The target was a DUF3572 family protein from Rhizobium.

Target sequence: MKNRDIPPGAEETAVAVLGWLANEPDMLSRFLALSGVQPGQLREAVNDPGFLAGMLEFLMQHEPTLMAFCAATETKPETVVSAHQQYVRPSLDSGEY

Starting antibody Fv, numbered sequentially along each chain (H: heavy, L: light; target residues unprefixed): VH: EVQLVQSGAEVKKPGESLKISCKGSGYNFDDHDIGWVRQMPGKGLEWMGIILPAFSSTRYSPSFQGQVTISADKSITTAYLQWSSLKASDTAMYYCARLTIQGKTIFIDLWGQGTLVTVSS VL: DIVMTQTPLSSPVTLGQPASISCRSSQSLVDNYGNTFLSWLQQRPGQPPRLLIYEASNRASGVPDRFSGSGAGTDFTLKISRVEAEDVGVYYCMQTDMGPYTFGGGTKVEIK

Predicted structure:
């Protein structure tokens, strides 16, 4: 089982959120406060799918941030929710019984 | 020990440029946002904008967008506030402020001493 | 932008008497995890601001226990139980919930 088996659409969404947050220092700092990651450690942290899942959840749990992202990137909120679901599902979920 | 030290007071004429500095020392500069705050004579505090030096990413308050430039040089742990063309209305005290992430919240835990900018014709 | 409304604008106080300062935000400063993004600052005459209270109620290091913060959601209060001469200055609330960060208009505390 690989934690990196993310559907392409979900990965595109996570990359878009990351790119957007990297240019929003106040919102990025709010997420980093929740994750316990210092700004200087961010470049290494983004290699962890669990960190990216937490990033998507951060948007979902803070509506002003979610709406700002969606407006800036012309993304639907439902797309963020769907991406998060793909990140938190076990990689064996494709064989769901 | 842990401090923000700002450049000295400035007396300028309208139309002149200016770049003031804020040097952080005694801490890891990359781990903290730096904000700039204006205080006009006899007035309250106004948030101007923020920089995360680790990424050189900035965000301005709407009323300051396009009016100033915020930047940083990580190699000398220094943030900057810059005007290309000063106005008399830019006369104010300018503070830099360090933001800290602690207890899952964000707050200013350290202030520079201030830089008084006087712009008079 | 989150609007921070502070009252009173001026609080003249007799030495040794309490002072109470109110701050109201235009939207909740508490996230879904219960974290509060409200701080209180003190600016003594001729000095830069300094941190008094973070997360609505936590005193910063070196702040006397006569200062206390309370409140949640949109309504916050700073209290000084017994005003001393060194407490003269202007007090600001500040939110760090959403950029741009914003301050209250300030409350001047002075000895009458």
């Amino acid at each position: 089982m690989k934690n990196r088996d993310i559907p392409p659409g979900a990965e595109e969404t996570a990359v878009a959120v990351l790119g957007w947050l990297a240019n929003e220092p106040d919102m990025l700092s709010r997420f980093l406060a929740l994750s316990g990651v210092q700004p200087g450690q961010l470049r290494e942290a983004v290699n962890d799918p669990g960190f990216l899942a937490g990033m998507l959840e951060f948007l979902m749990q803070h509506e002003p941030t979610l709406m700002a992202f969606c407006a800036a990137t012309e993304t639907k909120p439902e797309t963020v929710v769907s991406a998060h679901q793909q990140y938190v599902r076990p990689s064996l979920d494709s064989g769901e019984y | 020990e842990v401090q923000l030290v700002q450049s000295g007071a400035e007396v300028k004429k309208p139309g002149e440029s200016l770049k003031i500095s804020c040097k952080g020392s005694g801490y890891n500069f990359d781990d903290h946002d730096i904000g700039w705050v204006r205080q006009m004579p006899g007035k309250g505090l106004e948030w101007m904008g923020i920089i995360l030096p680790a990424f050189s990413s900035t965000r301005y308050s709407p009323s300051f967008q396009g009016q100033v430039t915020i930047s940083a040089d990580k190699s000398i742990t220094t943030a900057y506030l810059q005007w290309s063309s000063l106005k008399a209305s830019d006369t104010a005290m300018y503070y830099c402020a360090r933001l800290t992430i602690q207890g899952k919240t964000i707050f200013i835990d350290l202030w520079g001493q201030g830089t008084l900018v006087t712009v008079s014709s | 932008d989150i609007v921070m409304t502070q009252t009173p604008l001026s609080s003249p106080v007799t030495l040794g008497q309490p002072a109470s300062i109110s701050c109201r935000s235009s939207q909740s400063l508490v996230d879904n995890y219960g974290n509060t993004f409200l701080s209180w600052l003190q600016q003594r005459p001729g000095q830069p601001p300094r941190l008094l209270i973070y997360e609505a109620s936590n005193r910063a290091s070196g702040v006397p226990d006569r200062f206390s913060g309370s409140g949640a959601g949109t309504d916050f209060t700073l209290k000084i139980s017994r005003v001393e001469a060194e407490d003269v200055g202007v007090y600001y609330c500040m939110q760090t919930d959403m950029g741009p960060y914003t301050f209250g208009g300030g409350t001047k505390v002075e000895i009458k």

All structures and binding outcomes described here were computed, and none was measured.

## Variant 1

The first variant carried leucine in place of H:Phe55, which lay against Leu42, and valine in place of H:Ile106, which contacted Ser29 and Arg30. Its predicted binding was stronger than that of the starting design, and it became the current lead. Both smaller side chains kept those contacts, H:Leu55 added Ala22, and elsewhere H:Ser57 reached Pro25. Reduced bulk may have let the surfaces settle together, although neither edit was tested alone.

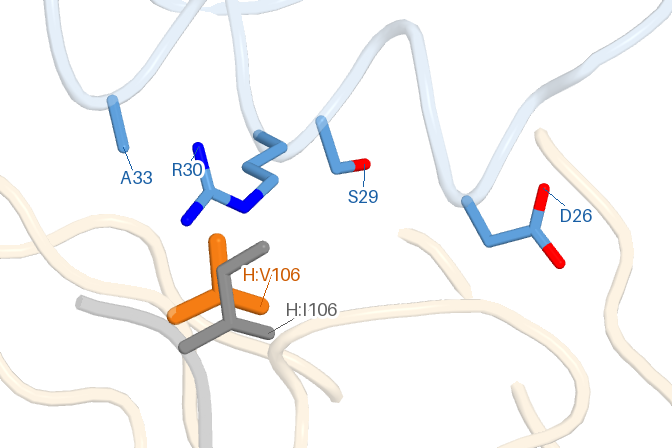
Valine (orange) in place of H:Ile106 (gray), with target residues Asp26, Ser29, Arg30 and Ala33 in blue. Dashes in these pictures mark polar contacts in a single prediction; a bond that most other predictions lack is treated as absent in the text.

## Variant 2

Leucine was put in place of H:Asp33, which hydrogen-bonded to Ser29. Following this edit, the target was predicted to be bound better than by the current lead, and the leucine was kept. It gave up the hydrogen bond but rested against both Pro25 and Ser29. A nonpolar side chain probably suited the proline ring better than a carboxylate, which is costly to bury.

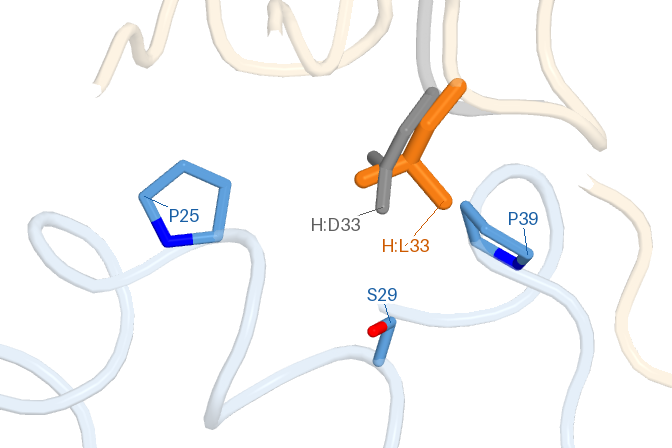
Leucine in place of H:Asp33, with Pro25, Ser29 and Pro39.

## Variant 3

Glycine in place of H:Ala54, which grazed Pro39 and Arg43, was paired with leucine in place of L:Gly99, which grazed Asp26. Against the current lead, computed binding was far weaker. No reliable complex emerged, so contacts could not explain the loss.

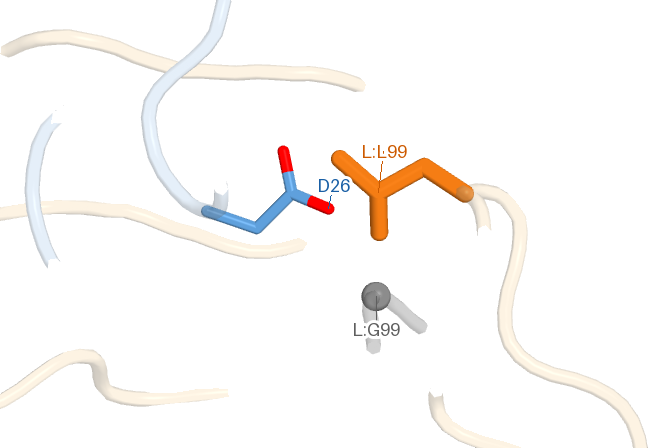
Leucine in place of L:Gly99, with Asp26.

## Variant 4

This variant had alanine in place of H:His32, marginally in contact with Pro39, and leucine in place of L:Tyr101, which leaned on Asp26. As modelled, the pair appeared to impair binding severely. Both new residues kept those contacts, but H:Asp31 lost Gln38 and Gly40, and H:Ser57 lost Pro25. Either ring may have helped to position the surrounding loops.

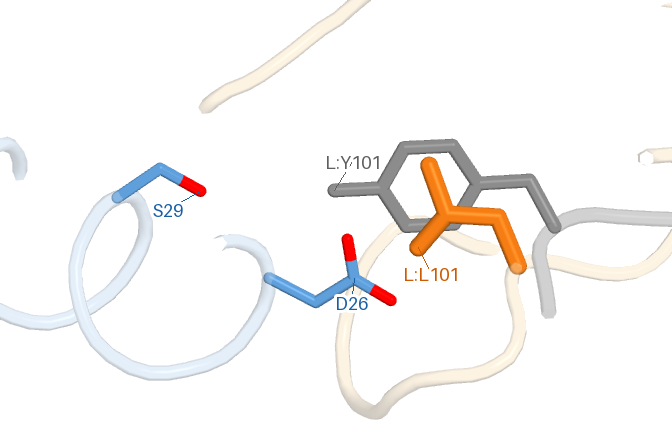
Leucine in place of L:Tyr101, with Asp26 and Ser29.

## Variant 5

Aspartate was introduced in place of H:Ser57, which hydrogen-bonded to the Ala22 backbone and touched Pro25. The predicted complex was far looser than with the current lead, and its geometry was uncertain. Unlike serine, a charged aspartate cannot donate a side-chain hydrogen bond to a backbone carbonyl, and nearby Glu24 may also have repelled it.

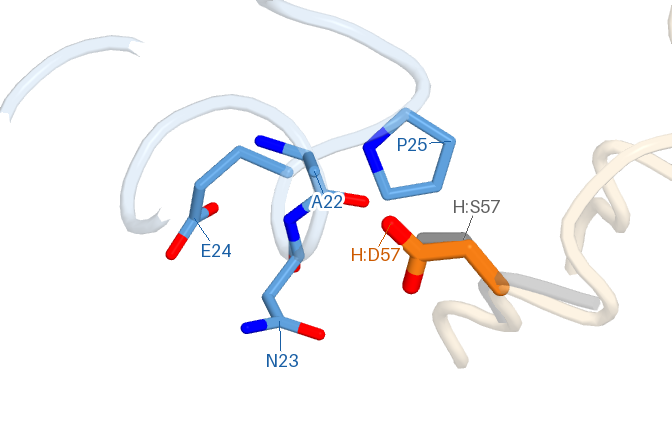
Aspartate in place of H:Ser57, overlaid on the earlier design's pose, with Ala22, Asn23, Glu24 and Pro25.

## Variant 6

Leucine in place of H:Asp31 accompanied tryptophan in place of H:Thr105. The aspartate had contacted Gln38 and hydrogen-bonded to the Gly40 backbone, whereas the threonine only brushed Ala33. The edits yielded a binder expected to grip far less firmly than the current lead. It could not be placed reliably, leaving a lost hydrogen bond and excess bulk as possible causes.

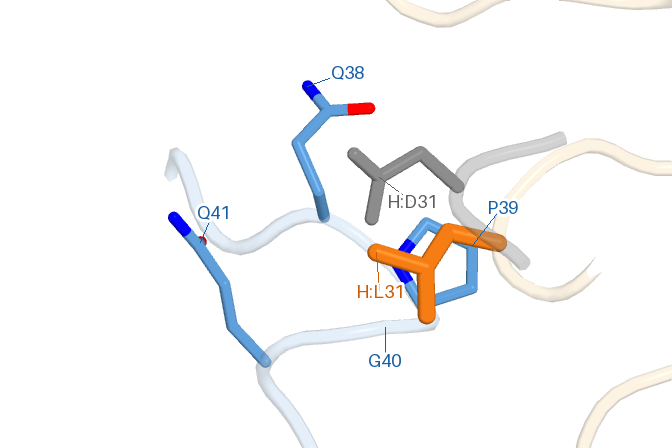
Leucine in place of H:Asp31, overlaid on the earlier design's pose, with Gln38, Pro39, Gly40 and Gln41.

## Variant 7

Arginine stood in place of H:Asp30, whose backbone hydrogen-bonded to that of Gly40, and lysine in place of H:Val106, which adjoined Ser29. This variant's predicted binding was much weaker than that of the current lead. With no dependable structure, repulsion between the lysine and Arg30 remained conjecture.

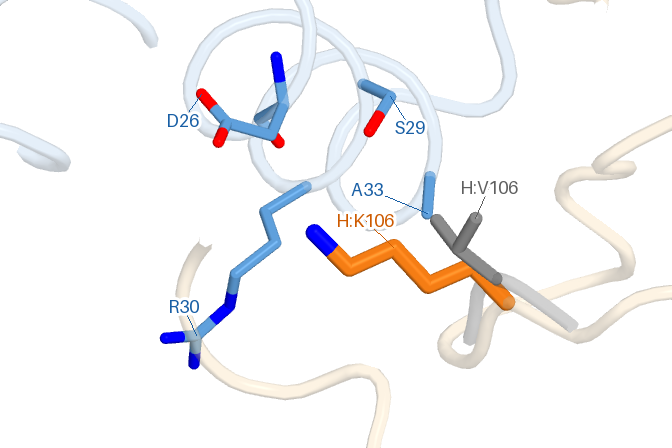
Lysine in place of H:Val106, overlaid on the earlier design's pose, with Asp26, Ser29, Arg30 and Ala33.

## Variant 8

Tyrosine in place of H:Asp30, the backbone partner of Gly40, came with methionine in place of H:Lys104, which lay along Leu34 and hydrogen-bonded to its backbone. After these edits, the target was predicted to be bound far worse. Methionine still contacted Leu34, but tyrosine merely skimmed Pro39 and Gly40, and H:Asp31 lost Gln38. The hydrogen bonds at both edited positions disappeared, which plausibly contributed.

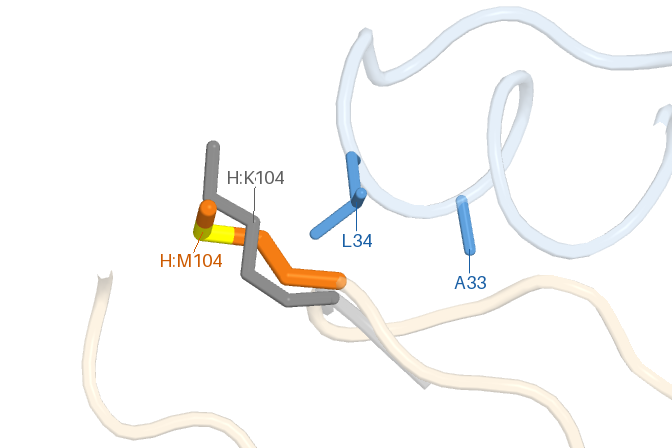
Methionine in place of H:Lys104, with Ala33 and Leu34.

## Variant 9

Alanine in place of H:Ile101 was combined with arginine in place of L:Tyr101, the neighbour of Asp26. The isoleucine had spanned Ser29, Leu32, Ala33 and Pro39, with its backbone hydrogen-bonded to Gln38. Relative to the current lead, computed binding was far weaker. Alanine retained only Ala33, while arginine gained a salt bridge to Asp26 and a hydrogen bond to Ser29. These polar gains apparently could not offset the loss of the isoleucine, the aromatic ring, or both.

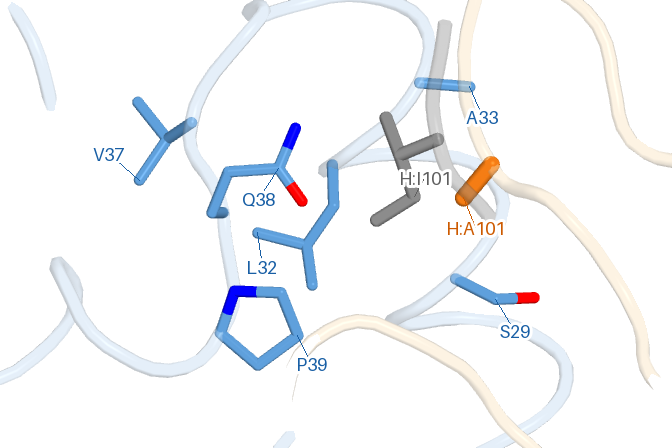
Alanine in place of H:Ile101, with Ser29, Leu32, Ala33, Gln38 and Pro39.

## Variant 10

Histidine was put in place of H:Asp31, which engaged Gln38 and Gly40, and isoleucine in place of L:Asn35, which scarcely reached Leu34. In the model, the edits appeared to impair binding greatly. No trustworthy arrangement was obtained, although the parallel with variant 6 suggested that H:Asp31 mattered.

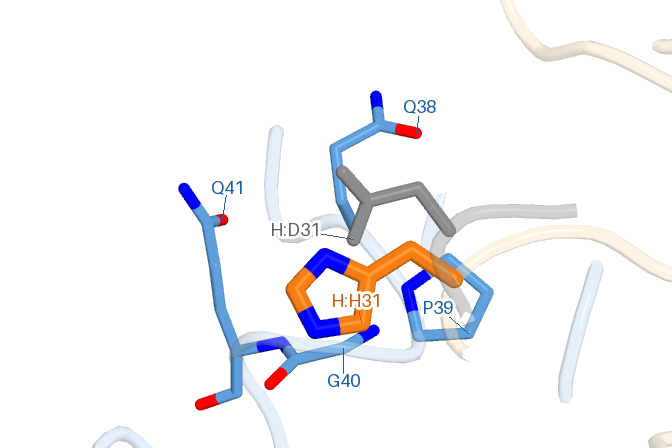
Histidine in place of H:Asp31, overlaid on the earlier design's pose, with Gln38, Pro39, Gly40 and Gln41.

## Variant 11

Valine in place of H:Ala54, at the fringe of Pro39 and Arg43, was paired with threonine in place of H:Ile101, which contacted Ser29, Leu32, Ala33, Gln38 and Pro39. The complex was predicted to be tighter than with the current lead, and both edits were carried forward. Threonine kept only Ser29 and Ala33, while valine settled against Pro39. The larger nonpolar group at H:54 may have compensated for the contacts given up at H:101, but the edits were not separated.

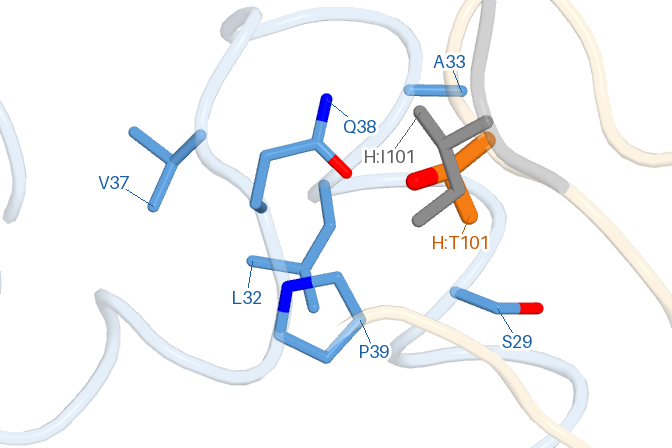
Threonine in place of H:Ile101, with Ser29, Leu32, Ala33, Gln38 and Pro39.

## Variant 12

The sole edit was isoleucine in place of L:Tyr101, which rested on Asp26. It yielded a binder expected to grip less firmly than the current lead. Isoleucine hardly reached Asp26, although H:Val106 gained contact with Arg30 and L:Asn32 engaged Gln61 more fully. A short, branched side chain probably filled this space less well than the aromatic ring.

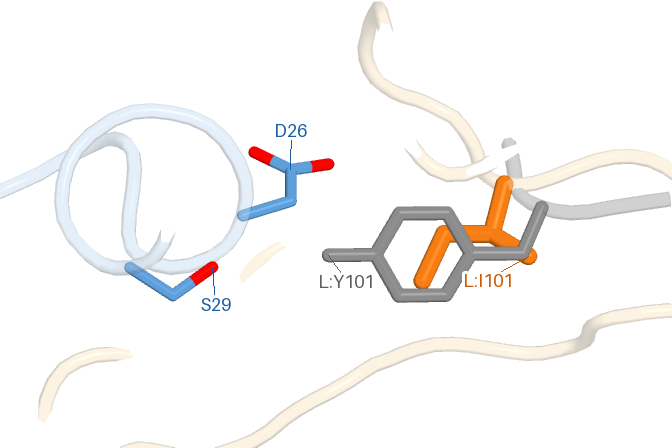
Isoleucine in place of L:Tyr101, with Asp26 and Ser29.

## Variant 13

This variant had serine in place of H:Gly103, which brushed Ala33, and tyrosine in place of L:Phe37, which lay against Arg30. Its predicted binding was about level with that of the current lead, which was retained. Contacts were unchanged, suggesting that the added hydroxyls were tolerated but found no useful partner.

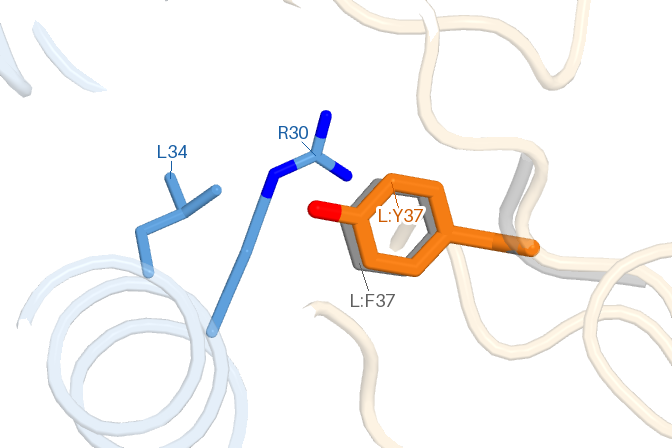
Tyrosine in place of L:Phe37, with Arg30 and Leu34.

## Variant 14

Histidine in place of H:Arg59 accompanied tyrosine in place of H:Thr101, which touched Ser29 and Ala33. The arginine had formed a salt bridge with Glu24, hydrogen-bonded to the Asn23 backbone and contacted Pro25. Following these edits, the target was predicted to be bound far worse. Histidine met Pro25 and Asp26, while tyrosine reached Leu32, Ala33 and Pro39 and hydrogen-bonded to the backbone of Val37 and Gln38. Losing the salt bridge, along with the backbone hydrogen bond from L:Asp97 to Arg30, may have outweighed these additions.

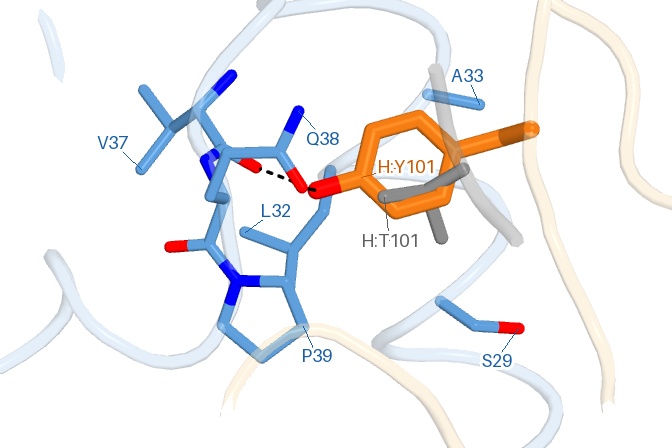
Tyrosine in place of H:Thr101, with Ser29, Leu32, Ala33, Val37, Gln38 and Pro39.

## Variant 15

Glutamate stood in place of L:Met98, which contacted Met27 and Pro64, and serine in place of L:Gly99, which grazed Asp26. Against the current lead, computed binding was stronger, and both edits were kept. Glutamate made no persistent target contact, and L:Tyr101 no longer rested on Asp26. However, Asp26 gained a hydrogen bond from the serine and a salt bridge with H:Arg59, so better pairing of its carboxylate may explain the joint effect.

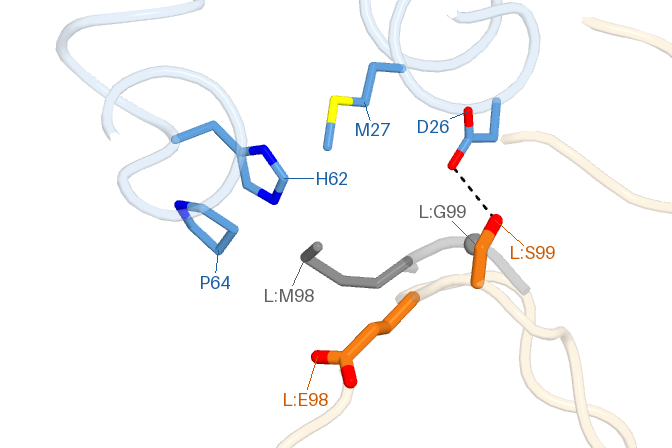
Glutamate in place of L:Met98 and serine in place of L:Gly99, with Asp26, Met27, His62 and Pro64.

## Final design and target preferences

Variant 15 was the best overall, with predicted binding far stronger than that of the start. It carried H:Leu33, H:Val54, H:Leu55, H:Thr101, H:Val106, L:Glu98 and L:Ser99.

Final sequence: VH: EVQLVQSGAEVKKPGESLKISCKGSGYNFDDHLIGWVRQMPGKGLEWMGIILPVLSSTRYSPSFQGQVTISADKSITTAYLQWSSLKASDTAMYYCARLTTQGKTVFIDLWGQGTLVTVSS VL: DIVMTQTPLSSPVTLGQPASISCRSSQSLVDNYGNTFLSWLQQRPGQPPRLLIYEASNRASGVPDRFSGSGAGTDFTLKISRVEAEDVGVYYCMQTDESPYTFGGGTKVEIK

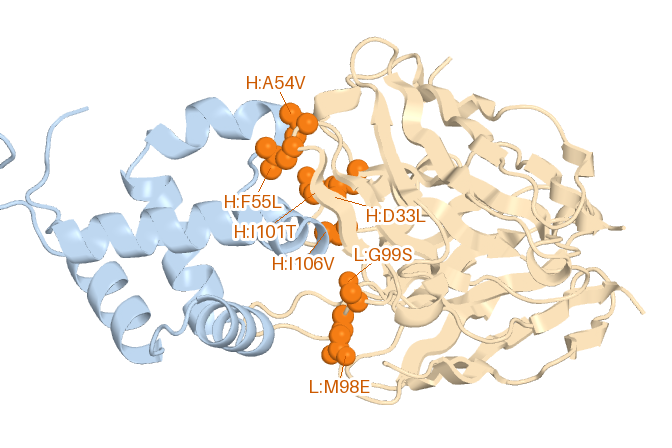
The final complex, with the target pale blue, the binder pale orange and side chains that differ from the start as orange spheres.

The predictions favoured moderately sized nonpolar side chains at H:33 against Pro25 and Ser29 and, within paired edits, at H:54 against Pro39, H:55 against Ala22 and H:106 against Ser29. Branched threonine or isoleucine fitted H:101 beside Ser29 and Ala33. Acidic Glu24 and Asp26 were best matched by the positive charge of H:Arg59 and the hydroxyl of L:Ser99, while Arg30 was held by L:Asp97 and an aromatic ring at L:37. H:Ser57, H:Asp30 and H:Asp31 supplied hydrogen bonds to the target backbone at Ala22 and Gly40.

Single edits argued against aspartate at H:57 and isoleucine in place of L:Tyr101. Less certainly, because the edits came in pairs, the predictions disfavoured replacing H:Asp30, H:Asp31 or H:Arg59, placing lysine at H:106 or leucine at L:99, and making H:101 as small as alanine or as large as tyrosine.